Substitutions in a minibinder against an SCP domain-containing protein

The target is an SCP domain-containing protein from Peronosporaceae.

Target sequence: MLQSTIAFLLALAAVSDASNFRQEGRDLGQMLPTAGNSAALLARVNQERSAHGLRALCSNNKLQAAAQRHAKDQSKSDYMSDTGTDNSTPKSRVTDAGYKWQTVAENIDAGNVNADAVVDWWMQNDSRDNVLGKYTMAGSAYVYNEEMYSKYYWVLVFATGSSEECDA

Starting minibinder sequence: MEEKYEEILKELRELIKELKGENVKELARLYIKARDVYKIIDEIPEEEAKEKLKEIKEEMKKFKQ

Backbone model:
Amino acid sequence: MLQSTIAFLLALAAVSDASNFRQEGRDLGQMLPTAGNSAALLARVNQERSAHGLRALCSNNKLQAAAQRHAKDQSKSDYMSDTGTDNSTPKSRVTDAGYKWQTVAENIDAGNVNADAVVDWWMQNDSRDNVLGKYTMAGSAYVYNEEMYSKYYWVLVFATGSSEECDA
Amino acid sequence: MEEKYEEILKELRELIKELKGENVKELARLYIKARDVYKIIDEIPEEEAKEKLKEIKEEMKKFKQ
């Protein structure tokens, strides 16, 4: 009786893990290079903010989803713009992700090979205003597309939303 | 020459914000080209930087119409 119960639970876990593993393995294979570079982008922005006496931006999954959507869109059509191919804007993408924003801004980049290069460049132009801006939360994204001229696509969404929460 | 590239890069960023559709692909390539020259502006001959700037400005004309 107890052995059969344990075997049944292990079989369910094995089947669930195998199915989730294939889905997660495929998503993880796409997401691991993206997640590492995406996390590095926000971390480097927070280093710049710390150096200027500003509070770190916390991560928010809804903002990250908005950033990821736009990074994918830019990577599929090899372009740089805040306006998506579906006419979406930073604010509309953040709204679509379910984030209740009070303020929204976005920085984009293409062609820089790592997060340090991206943020170094942002600090040398008008994009630094968002890096050092009055925001509380961020969502970062990176997409690589070998088939495109720019290859490397970066999006950082900045926001404030008093009813929203940092990720755990 | 550095200041001229800073000016063109600012102009390209403004065009990128304003334009939609297929034109933004070419603008992104021009922006990357200008940025790459700017990163090494002190390492290349001034005449080479001038020639590349002239090429970038000529290509930008089709987006200002």

Binding has not been measured, and every structure and outcome described here is a computed prediction.

The first candidate is R13L+I32W. In the starting binder, our initial working design, R13 on helix 1 lies against target N125, and I32 on helix 2 against target A110. Note that the pair weakens predicted affinity. The candidate cannot be placed reliably on the target and is dropped. The bulky tryptophan may crowd its site, or leucine may suit a polar neighbour poorly, but the two effects cannot be separated.

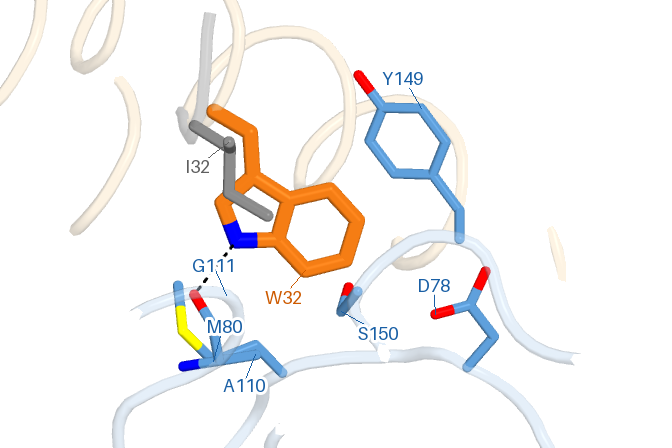
I32W near target M80, A110 and Y149, with the old side chain in gray, the new one in orange and target residues in blue. Each close-up shows one of several predicted models, with close polar atoms joined by dashes; the description keeps to bonds found in a majority of the models.

R29P replaces a helix 2 arginine that touches target Y149. With R29P applied, binding is expected to be maintained, and the working design stays as it is. P29 still touches Y149, but the binder shifts, gaining a salt bridge from its K17 to target D126 while its I16 exchanges target M80 for W121. Such gains and losses may cancel.

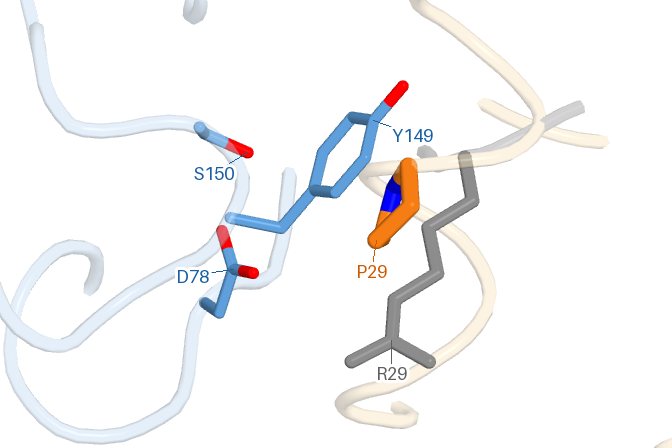
R29P beside target D78, Y149 and S150.

R35M changes a helix 2 arginine that forms a salt bridge with target D109, hydrogen-bonds to the backbone of target A110 and rests on target W121. Computationally, this candidate binds less favorably than the working design. No dependable binding mode emerges. Methionine keeps a long, flexible chain but has no charge or hydrogen-bond donor, so the missing polar interactions probably account for the decline.

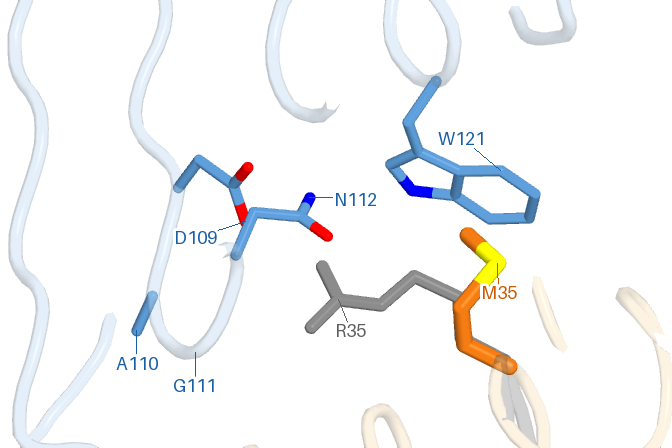
R35M overlaid on the earlier pose, with target D109, A110 and W121.

K25Y+R29Y puts two tyrosines on helix 2, where K25 touches target D78 and R29 touches target Y149. The pair greatly weakens predicted affinity, and the binder's position becomes uncertain. Removing two positive charges near an aspartate could be costly, as could fitting in two rigid rings. Neither substitution can be blamed alone.

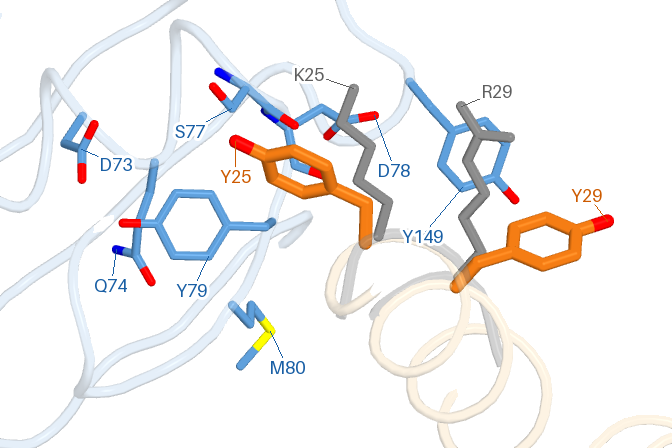
K25Y+R29Y overlaid on the earlier pose, with target D78, Y79 and Y149.

K25R changes only the lysine beside target D78. With this substitution applied, modelled binding holds steady, and the working design keeps its lysine. R25 touches the same aspartate, which suggests that either long, positive side chain serves here.

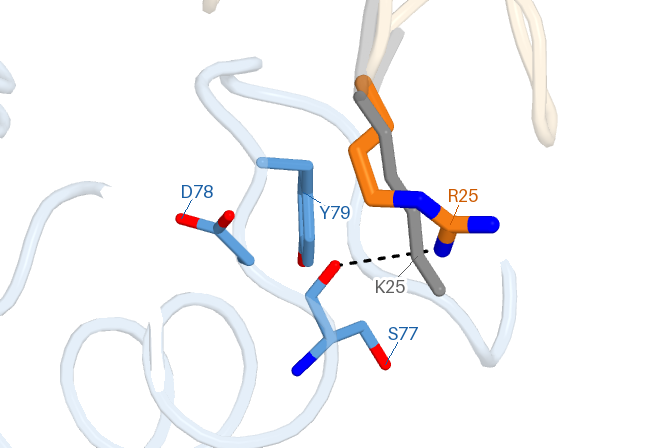
K25R beside target S77, D78 and Y79.

K10E+R35E reverses two charges. K10 on helix 1 has no consistent partner on the target, whereas R35 engages target D109, A110 and W121. Computationally, the candidate binds far less favorably than the working design, and its contacts cannot be assigned. Repulsion between binder E35 and target D109 is a plausible cause, although a contribution from K10E cannot be excluded.

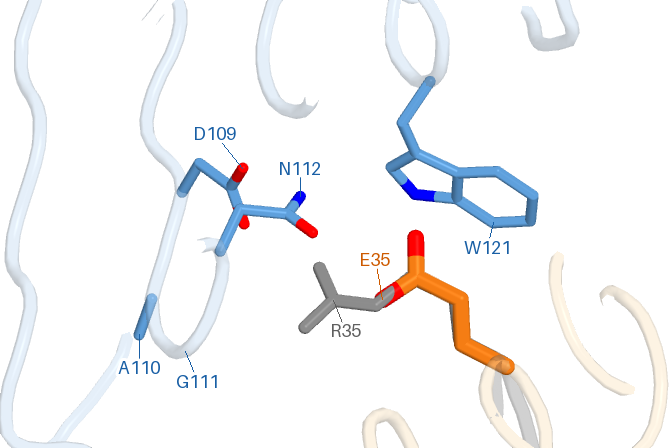
R35E overlaid on the earlier pose, with target D109, A110 and W121.

I16E alters a helix 1 isoleucine that nestles against target M80 and S81 and hydrogen-bonds to S81 through its own backbone. Note that this sharply weakens predicted affinity, leaving no trustworthy model of the complex. Glutamate could offer the same backbone bond, so the side chain is the likely problem: burying a charge against methionine means shedding water with little in return.

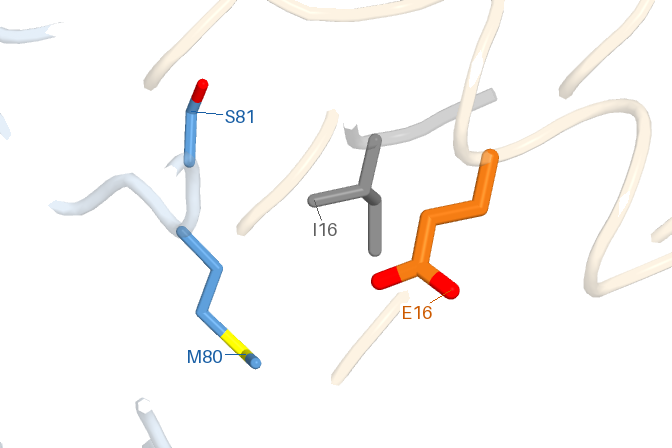
I16E overlaid on the earlier pose, with target M80 and S81.

R13T shortens the helix 1 residue that leans on target N125. With R13T applied, binding is predicted to stay about level, and the substitution is not carried forward. T13 makes no lasting contact. The binder repositions, its N23 gaining a hydrogen bond to the backbone of target T83 while its L9 and Y31 lose their packing against target W121. In this design, the contact with N125 appears replaceable.

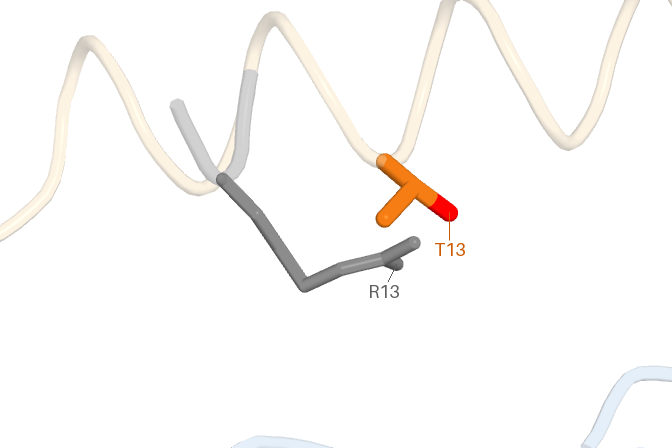
R13T with the old binder overlaid on the new pose and no target residue near enough to draw.

Y38E replaces a helix 2 tyrosine that lies against target W121. Computationally, the binder carrying it binds much less favorably than the working design. It finds no well-defined position. A small, charged carboxylate is probably a poor replacement for an aromatic ring against the broad, largely nonpolar surface of tryptophan.

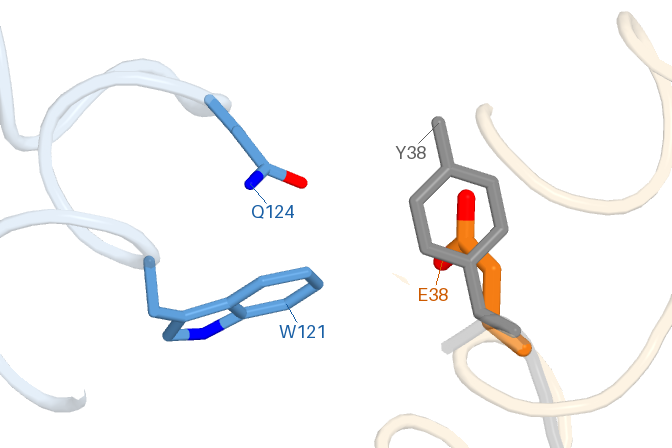
Y38E overlaid on the earlier pose, with target W121 and Q124.

A28I enlarges a helix 2 alanine that sits against target M80. The substitution weakens predicted affinity, and the resulting complex is too uncertain to interpret. Both side chains are nonpolar, so size is the likelier issue. Where a methyl group already reaches the target, a branched chain may hold the whole helix away.

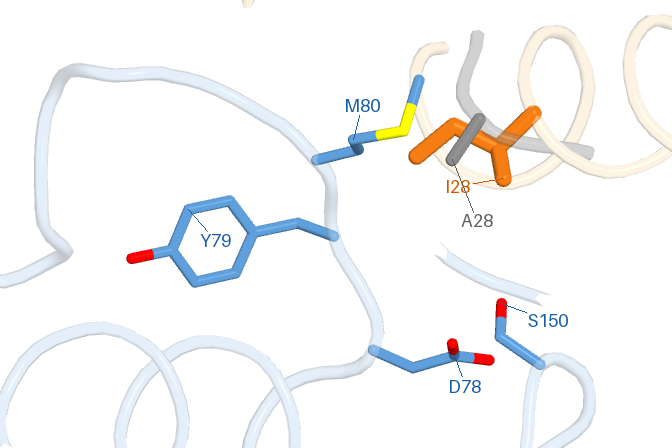
A28I beside target Y79, M80 and S150.

R35N puts a short, neutral amide in place of the arginine that meets target D109, A110 and W121. With R35N applied, binding is expected to be greatly reduced, and no reliable arrangement is found. Asparagine can donate hydrogen bonds but lacks arginine's reach and charge. Together with the methionine and glutamate candidates, this suggests that the site favors length and positive charge combined.

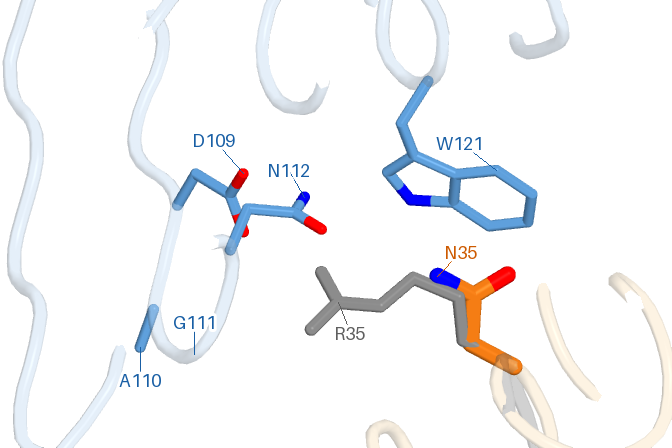
R35N overlaid on the earlier pose, with target D109, A110 and W121.

V24R changes a valine near the start of helix 2 that touches target Y79. Computationally, this candidate binds far more favorably than the working design, which until now has been the starting sequence, and takes its place. R24 keeps the contact with Y79 and adds a hydrogen bond to the backbone of target T83. Its hydrocarbon stem apparently does the job of valine, while its polar tip reaches a partner that valine's side chain cannot bond to.

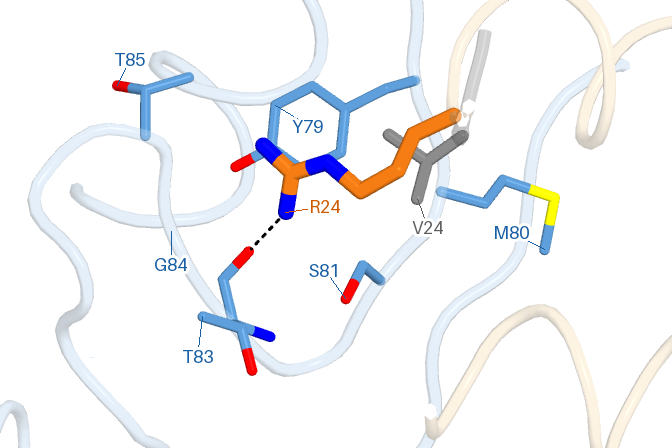
V24R beside target Y79, S81 and T83.

K39Y, farther along helix 2, replaces a lysine that hydrogen-bonds to target N112. Note that it improves predicted affinity, so it joins V24R in the working design. Y39 still hydrogen-bonds to N112 and now also presses against that residue and target W121. The gain probably comes from adding a ring's packing surface while preserving the polar link.

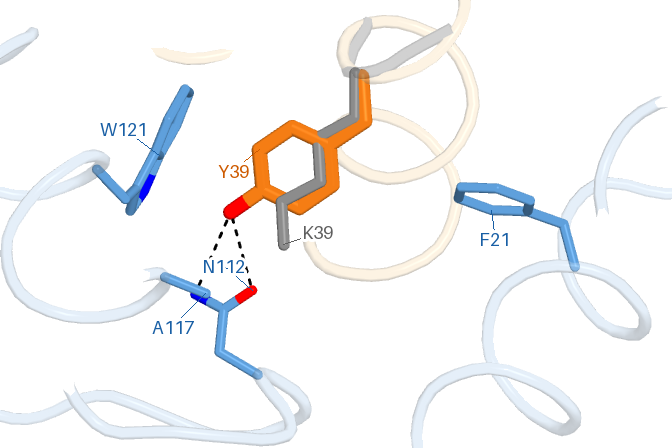
K39Y with the old binder overlaid on the new pose, near target N112, A117 and W121.

E48S is on helix 3, where the glutamate only grazes target V15. With E48S applied, modelled binding is essentially unchanged, and the working design keeps E48. S48 brushes target L12 and V15. The binder shifts and picks up contacts elsewhere, including a salt bridge from its D36 to target R26. The contacts do not explain why these additions bring no benefit.

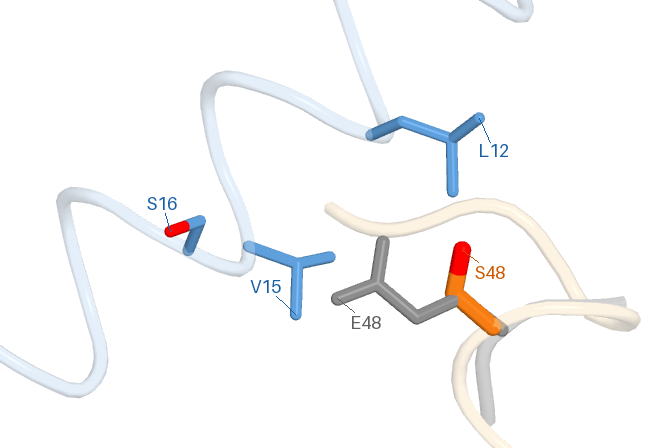
E48S beside target L12, V15 and S16.

K52L+I56F also lies on helix 3, where K52 makes glancing contact with target V15 and S16, and I56 has no regular partner. Computationally, the pair binds more favorably than the working design, and both substitutions are carried forward. L52 now rests on target F8, and F56 on target L12. The binder also moves, bringing its K33 against target L12 and Y149 and its E14 near the like-charged target D126. Covering a nonpolar patch on the target's N-terminal helix probably outweighs that repulsion, though the share of each substitution is unknown.

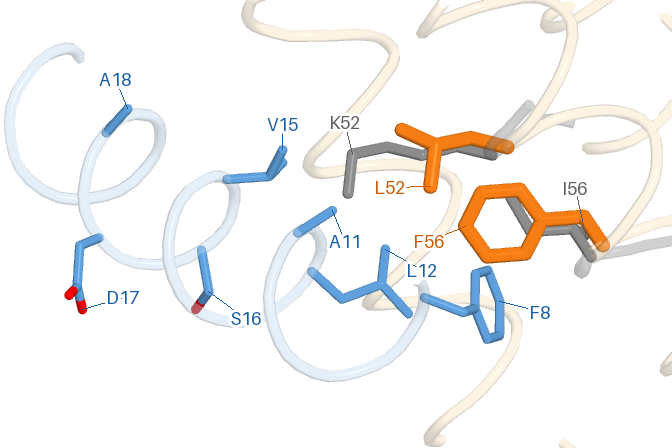
K52L+I56F beside target F8, L12 and V15.

R13T is now applied to this updated working design, in which R13 touches target N125 and also forms a salt bridge with target D126. Here the substitution greatly weakens predicted affinity and is rejected. T13 again has no stable partner. Despite some new contacts elsewhere, binder L9 loses target W121 and binder R24 loses target Y79. The salt bridge, absent from the starting design, may explain why a once neutral substitution is now costly. Tolerance at a position can change as the interface around it changes.

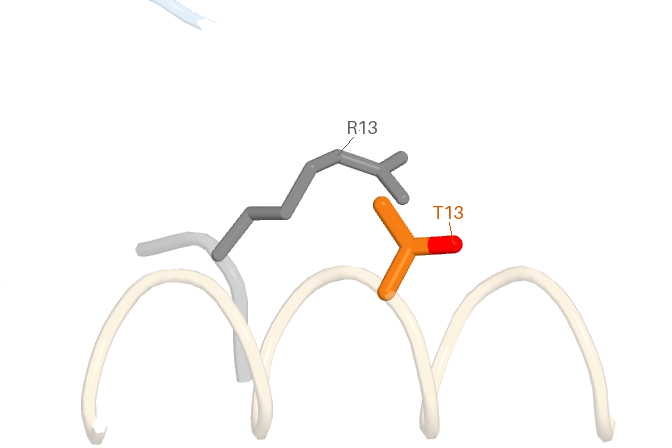
R13T with the old binder superimposed on the new pose and no target residue within drawing range.

R24V+Y39K restores two starting residues. In the working design, R24 touches target Y79 and S81 and bonds to the backbone of target T83, while Y39 contacts target S19, R22, N112 and W121. With both reversals applied, binding is expected to be much reduced, so the working design stands. V24 only skims its neighbours, K39 keeps just the hydrogen bond to target N112, and the shifted binder loses further contacts. This agrees with the earlier separate gains from R24 and Y39, and suggests that the helix 3 substitutions cannot make up for losing both.

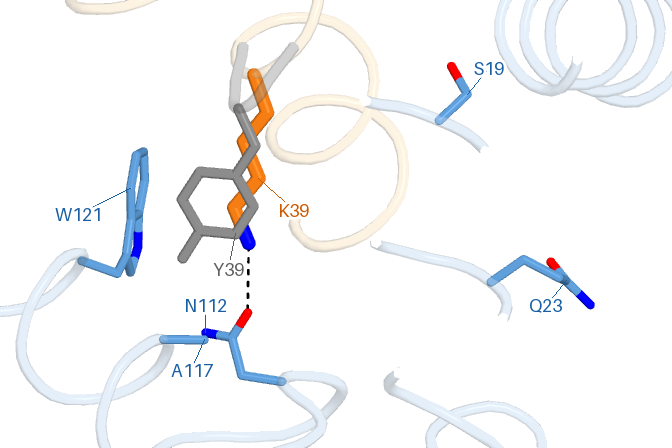
Y39K beside target S19, N112 and W121.

The best design overall carries V24R+K39Y+K52L+I56F. It is predicted to bind far better than the starting design, and its interface is modelled with confidence.

Final sequence: MEEKYEEILKELRELIKELKGENRKELARLYIKARDVYYIIDEIPEEEAKELLKEFKEEMKKFKQ

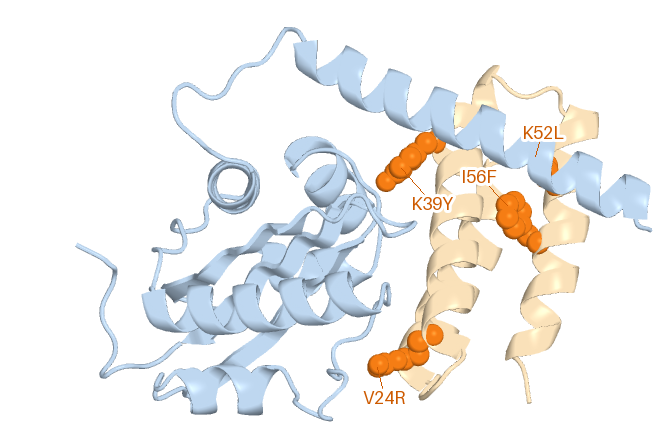
The whole final complex, with the target in pale blue, the binder in pale orange and the side chains of V24R+K39Y+K52L+I56F as orange spheres.

Against this target, the predictions favor an interface centred on binder helix 2. They favor a long, positive side chain at 35 for target D109 and the A110 backbone, and an arginine at 24 that lies along target Y79 and reaches the T83 backbone. Tyrosines suit positions 38 and 39 beside target W121, the latter also bonding to target N112, and a small residue suits 28 against target M80. Binder L9 and Y31 also touch W121, but neither has been varied.

On the other helices, the predictions favor a nonpolar residue at 16 for target M80, arginine at 13 once it can pair with target D126, and leucine and phenylalanine together at 52 and 56 for target F8 and L12. They disfavor glutamate at 16 or 38, added bulk at 28, loss of the arginine at 35, and tyrosines at both 25 and 29. The single substitutions they reward keep an existing contact and add another within reach.